# A nanobody against a Roseateles 4'-phosphopantetheinyl transferase domain-containing protein

Target sequence: MNTSALMPVLFWPTEAVDPCASVFVLALRLDAALPRPQARAQLRTALRAALAARLRLPAEGITLNAAPGQTPRLEGPGISPSIGLSFSHEAGLSLAAVNLLGPVGLDVVRDETPPDWQAVAQDYLGPQVAAVLQAQEFPAAWAAHEARLKFHGQALSEWQAEMAQPPWLAACHCQALHLPPGWVGSLALPAGQQVPGAASV

Starting nanobody, numbered sequentially rather than by an antibody scheme: QVQLQESGGGLVQAGGSLRLSCAASGFTFKSSAMGWYRQAPGKEREFVAWIFYDGSTKYADSVKGRFTISRDNAKNTVYLQMNSLKPEDTAVYYCARGIFFKRIKKIYWGQGTQVTVSS

Computed backbone of the complex, before any changes:
Amino acid sequence: MNTSALMPVLFWPTEAVDPCASVFVLALRLDAALPRPQARAQLRTALRAALAARLRLPAEGITLNAAPGQTPRLEGPGISPSIGLSFSHEAGLSLAAVNLLGPVGLDVVRDETPPDWQAVAQDYLGPQVAAVLQAQEFPAAWAAHEARLKFHGQALSEWQAEMAQPPWLAACHCQALHLPPGWVGSLALPAGQQVPGAASV
Amino acid sequence: QVQLQESGGGLVQAGGSLRLSCAASGFTFKSSAMGWYRQAPGKEREFVAWIFYDGSTKYADSVKGRFTISRDNAKNTVYLQMNSLKPEDTAVYYCARGIFFKRIKKIYWGQGTQVTVSS
């Protein structure tokens, strides 16, 4: 029996952030043809509004620094430097994860297994994972891998032996996202941090 | 570990033909994009041809109609049949394996094999 819980995802603007949440995932459904820069701009606008509400701060005082290839950061009066951010974009769906308590990693992919998934798994997920992974499991495995990389602030690279070792592997845990059919996503949080939706059914 | 080993290069007169082979190991060949690039002296490495997992192909304009890429998944080998060779085809030819998934655009290279076309 599957006892895993899925991380709730809040579709903006219709769903509000829990005022007591230390972790949340915000999503925008966007036109699949929308260019990536416009998707980024809309997600940043939504995130600032959601953070202003959650933190009870003026939105104009919240500065988001998110250069491509760099870990996103929040700045501003009353904003802890330890707040973690992670963004992920797919055509038609853009997500932002916030961890008020520390680092976070997030990734979303289409629930579609590319024809070259075995080559990607071998070169990027490692030989142990690649040896046992089934095609239908690849999107989830990839999303979890990317989420762990983002949690660690690391760029995408080929598999390294360190990724199988406790300092890297055990620093975080991944939880699957609750997403509409056709999407798979993963959230990486610090080891020992409780997640919404982890309770038994 | 990805290994790509080219063979079949050499000296040929203009108008002649050569067939290059690339034996591959260390990855799942049938699921990979395979291709050929070339580098002439003093020039940047340039695209020649790709063949994808489904057998579809792509060619540089300069070689269309003269070069044919093919693959044999049972032998983990990709081929480049080069016909109607011209002196400007003189280059080191590199076997290539590509991964094109999301933001991954990674190309693994062989050691290269020299093709020289004399006039």

All structures and binding effects described here come from computer prediction, not from laboratory measurement.

## CDR3 and the target's acidic residues

Problem: The starting nanobody is the first parent. What happens with N31 and R102 in place of its serine and lysine, through the mutations S31N in CDR1 and K102R in CDR3?

Solution: The modelled interface improves, and this variant becomes the parent. Like the lysine, Arg102 pairs with target Glu90 and rests on Val109, but it adds salt bridges to Asp107 and Glu146 and a hydrogen bond to the Val108 backbone. Its broad guanidinium group seems well suited to this acidic cluster. Asn31 stays against target Pro115 and gains a hydrogen bond to its backbone. Either mutation, or both, could account for the gain.

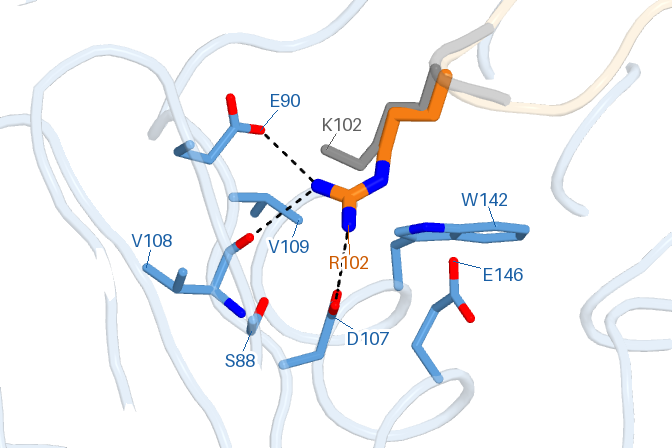
K102R near target Glu90, Asp107 and Glu146, with the old side chain gray, the new one orange and target residues blue. Throughout, dashed lines are the polar contacts of just the one model drawn; the description keeps to bonds found in a majority of the models.

Problem: How does I99K, which adds a positive charge to CDR3, compare with the parent?

Solution: It is expected to be a weaker binder, so Ile99 stays. The isoleucine only grazes target Asp116, Ala119, Val120 and Asp123, whereas lysine lies against Ala119 and Val120 and pairs with Asp123. However, binder Lys106 loses its own salt bridge to Asp123, suggesting that the lysines compete for the same partner.

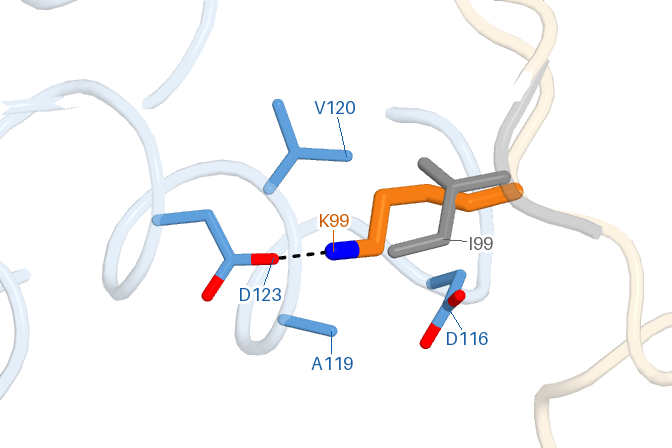
I99K beside target Asp116, Ala119, Val120 and Asp123.

Problem: What does R97S do at the base of CDR3?

Solution: It causes a large predicted loss and is dropped. Arg97 forms a salt bridge with target Asp116, and with serine there the nanobody cannot be placed reliably. Serine is short and uncharged, so the missing charge pair is a likely cause.

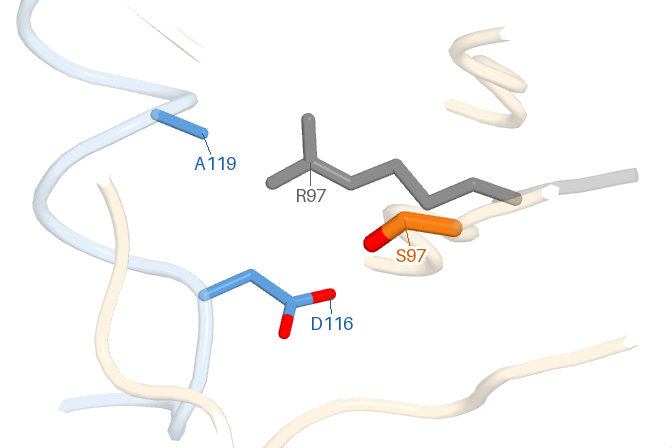
R97S near target Asp116 and Ala119.

## CDR1 and the middle of CDR3

Problem: What follows from combining R97H, R102S and I104D in CDR3?

Solution: The modelled interface deteriorates sharply, leaving no dependable binding arrangement, and the parent stands. The variant removes the arginines that pair with target Asp116 and the Glu90 cluster. It also puts a carboxylate where Ile104 nestles against target Tyr124, Trp142 and Leu156, a largely nonpolar patch. Each could hurt, but their effects cannot be separated.

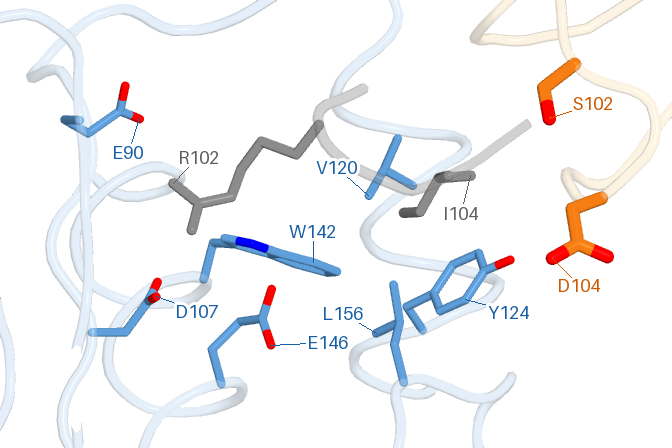
I104D and R102S laid onto the parent's pose, near target Glu90, Asp107, Tyr124 and Trp142.

Problem: F101R and R102Y reverse the order of an aromatic and a basic residue in CDR3. How does this variant fare?

Solution: It is expected to be a much weaker binder, with no trustworthy placement, and is set aside. In the parent, Phe101 sits among target Pro114, Val120, Phe138 and Trp142, while Arg102 faces acids. The reversal probably mismatches both sites, offering charge to a hydrophobic pocket and a neutral ring to carboxylates.

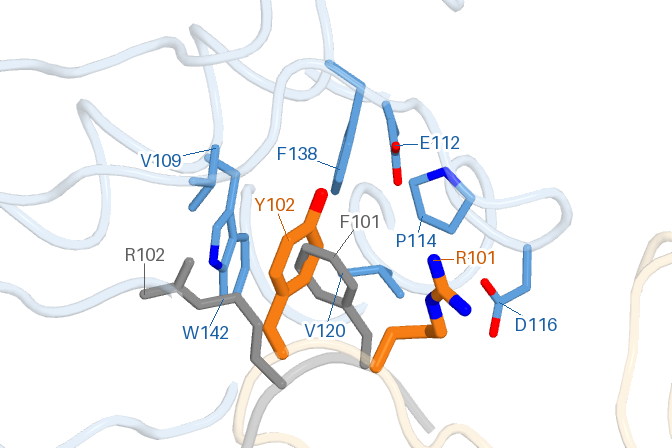
F101R and R102Y with target Val109, Pro114, Val120, Phe138 and Trp142.

Problem: What is the effect of N31Y in CDR1 together with I104P in CDR3?

Solution: The pair is expected to reduce affinity greatly, and neither is kept. The parent's Asn31 hydrogen-bonds to target Pro115 and its Ile104 covers the Tyr124 patch, but the variant's position is too uncertain to assign contacts. Proline may distort CDR3, or tyrosine may fit poorly at position 31.

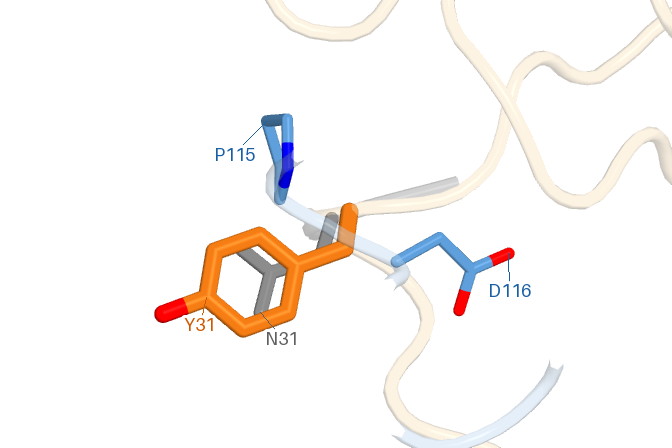
N31Y laid onto the parent's pose, beside target Pro115 and Asp116.

Problem: Does removing a hydroxyl from CDR1 with S32A make a difference?

Solution: Yes, it brings a predicted gain, and the variant becomes the parent. Serine and alanine both merely brush target Asp116, so the contacts do not explain the result.

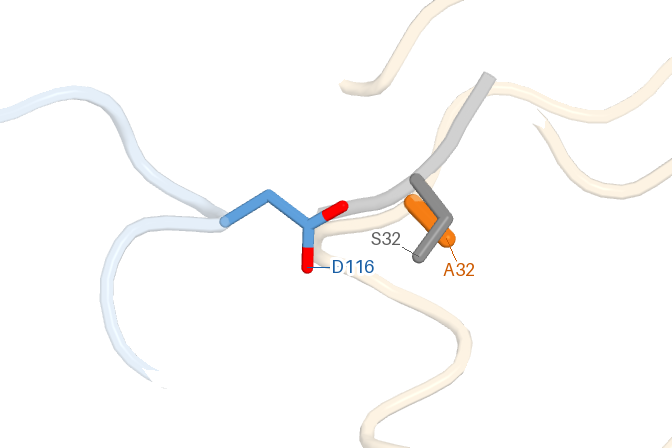
S32A next to target Asp116.

Problem: How does the aromatic substitution R103Y affect CDR3's fit?

Solution: The modelled interface deteriorates, so Arg103 remains. Both side chains lean on target Leu156, but tyrosine replaces the salt bridge to Glu146 with a hydrogen bond. This glutamate appears to prefer a charged partner.

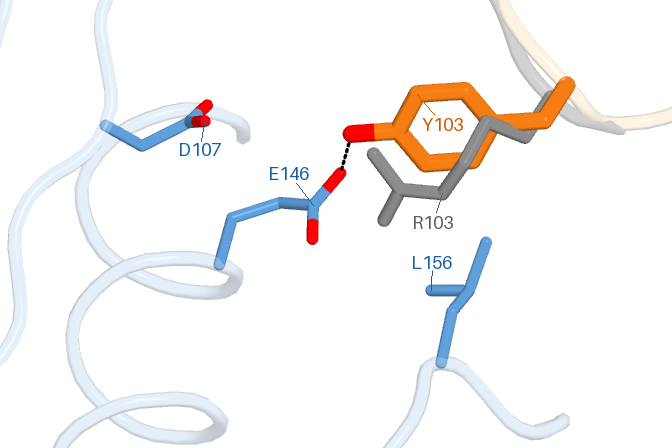
R103Y near target Asp107, Glu146 and Leu156.

Problem: F101V shrinks one hydrophobic CDR3 residue while I104W enlarges another. What results?

Solution: There is a large predicted loss, and the parent is retained. Phe101 and Ile104 both contact target Trp142 and the nonpolar residues around it, whereas the variant finds no convincing position. Shape evidently matters as well as hydrophobicity: valine may leave a gap, tryptophan may crowd its site, or both.

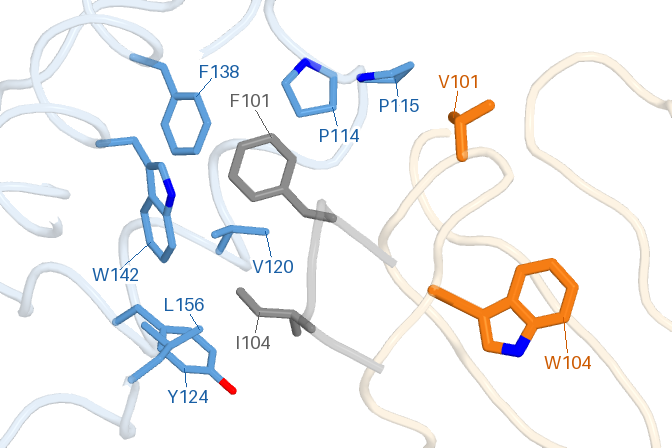
F101V and I104W laid onto the parent's pose, among target Val120, Tyr124, Phe138 and Trp142.

## The flanks of CDR3 and the neighbouring loops

Problem: What happens when R97N and K106H alter both sides of CDR3?

Solution: Predicted binding falls steeply, and the variant, whose placement is unreliable, is discarded. In the parent, Arg97 pairs with target Asp116, and Lys106 with target Asp123 and Glu158. Asparagine and a mostly neutral histidine are unlikely to replace those charges. Given the R97S result, losing Arg97 might suffice, so the cost of K106H is unknown.

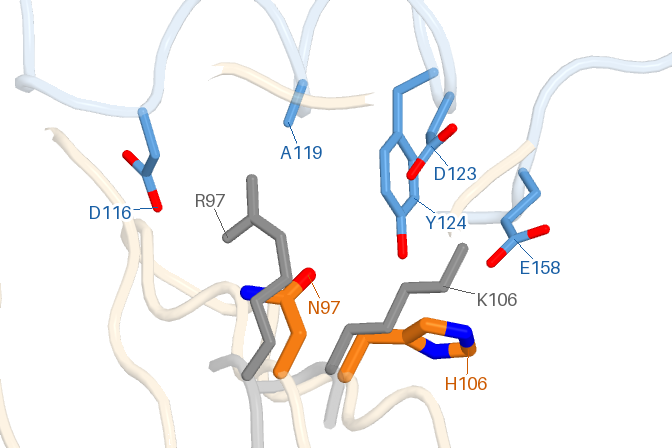
R97N and K106H with target Asp116, Asp123 and Glu158.

Problem: How do N31D in CDR1 and Y53N in CDR2 perform together?

Solution: This variant is expected to be a far weaker binder and is not carried forward. Both positions still touch target Pro115, but position 31 loses its hydrogen bond to that residue's backbone. Aspartate lacks asparagine's amide donor and brings negative charge near target Asp116, while Asn53 offers less surface than tyrosine. Any of these could contribute.

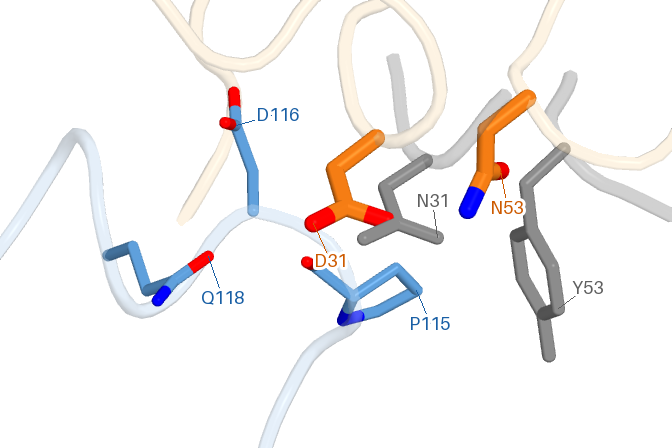
N31D and Y53N near target Pro115, Asp116 and Gln118.

Problem: What comes of making A33P in CDR1, K58E in CDR2 and F101Y in CDR3 at once?

Solution: The combination is expected to enhance affinity and becomes the parent. Tyr101 keeps phenylalanine's contacts with target Pro114, Val120, Phe138 and Trp142. Pro33 just reaches target Asp116, where alanine has no consistent contact, and position 58 has no steady partner before or after. The pocket appears to accept either ring, but the contacts do not reveal which mutation helps.

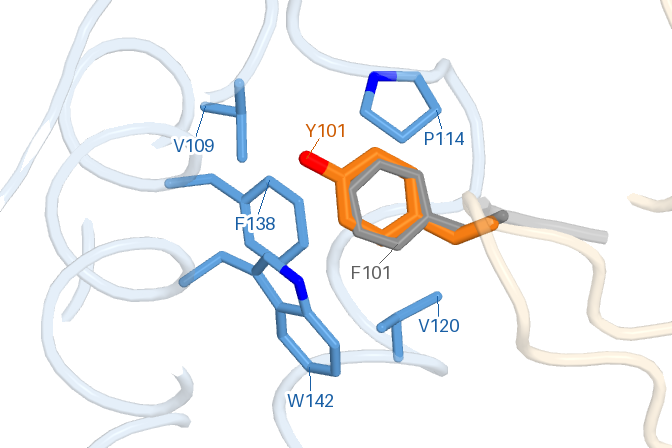
F101Y among target Pro114, Val120, Phe138 and Trp142.

Problem: What do N31R and A32N in CDR1 do alongside K106N in CDR3?

Solution: The modelled interface deteriorates greatly, and the parent stays. The nanobody docks differently: Arg31 pairs with target Asp123, Asn32 skims target Tyr124, and Asn106 hydrogen-bonds to target Glu146 while touching Leu156. These contacts apparently fail to make up for Asn31's bond to Pro115 and Lys106's salt bridges to Asp123 and Glu158.

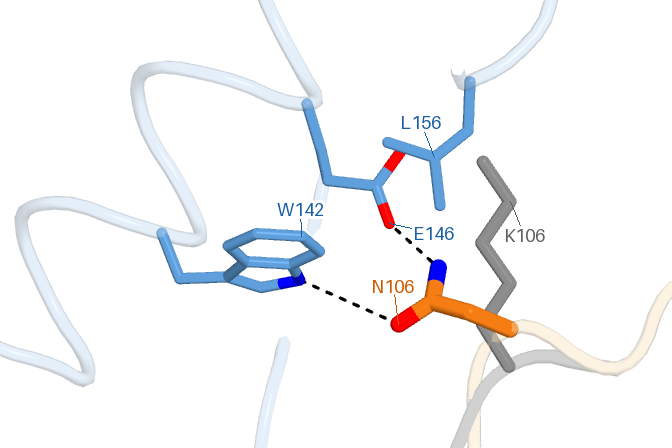
K106N near target Trp142, Glu146 and Leu156, with the parent laid onto the new pose.

Problem: How does CDR3 respond to I104M with K106A?

Solution: A large predicted loss follows, so both are rejected. The binding arrangement shifts, and neither new residue keeps a lasting contact with the target. Ile104's packing on the Tyr124 patch and Lys106's salt bridges disappear. Alanine cannot pair with acids, and flexible methionine may fit less snugly than isoleucine, but neither is tested alone.

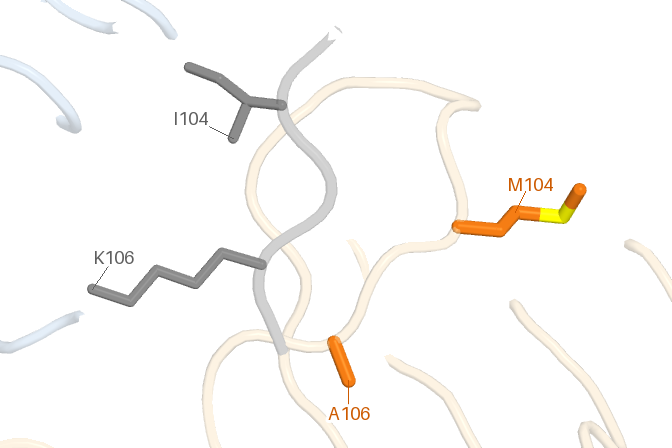
I104M and K106A, with the parent laid onto the new pose.

Problem: What does Y53H, which exchanges one ring for another in CDR2, do?

Solution: Predicted binding is essentially unchanged, and the parent keeps Tyr53. Histidine rests against target Pro115 as tyrosine does, suggesting that either flat ring serves here.

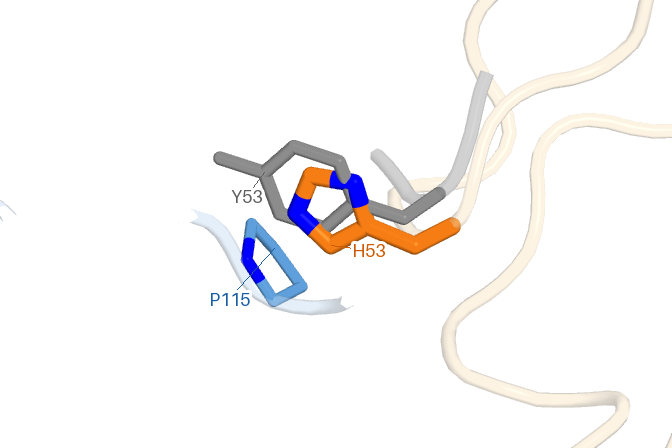
Y53H beside target Pro115.

## The whole interface

The best design carries S31N, S32A, A33P, K58E, F101Y and K102R. Its interface is modelled with confidence, and it is expected to be a much stronger binder than the starting nanobody.

Final sequence: QVQLQESGGGLVQAGGSLRLSCAASGFTFKNAPMGWYRQAPGKEREFVAWIFYDGSTEYADSVKGRFTISRDNAKNTVYLQMNSLKPEDTAVYYCARGIFYRRIKKIYWGQGTQVTVSS

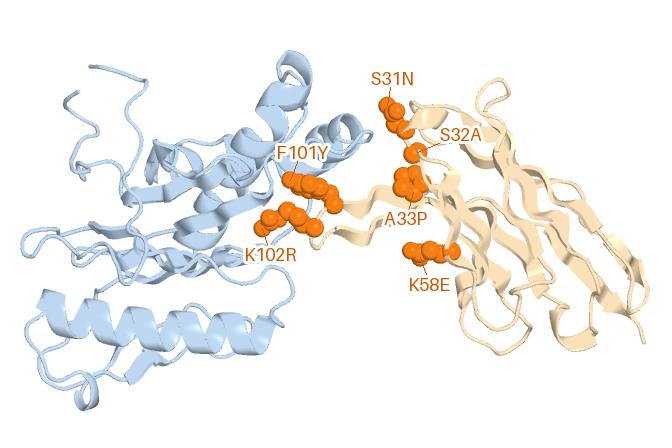
The final complex, with the target pale blue, the binder pale orange and side chains that differ from the start as orange spheres.

The predictions favor a CDR3 that combines positive charges with closely fitted hydrophobic residues. Binder Arg97 pairs with target Asp116, Arg102 with Glu90, Asp107 and Glu146, Arg103 with Glu146, and Lys106 with Asp123 and Glu158. Single mutations support the arginines at 97 and 103, while the evidence for 102 and 106 comes from combinations.

For packing, they favor phenylalanine or tyrosine at binder position 101 and isoleucine at 104, both against target Trp142, with isoleucine rather than lysine at 99. Around target Pro115 and Asp116, they favor a hydrogen-bonding asparagine at 31, alanine at 32 and a ring at 53.

On these predictions, the changes to avoid are neutralizing the paired basic residues, adding a charge that competes for an occupied acid, and putting charged or very differently shaped side chains at 101 and 104.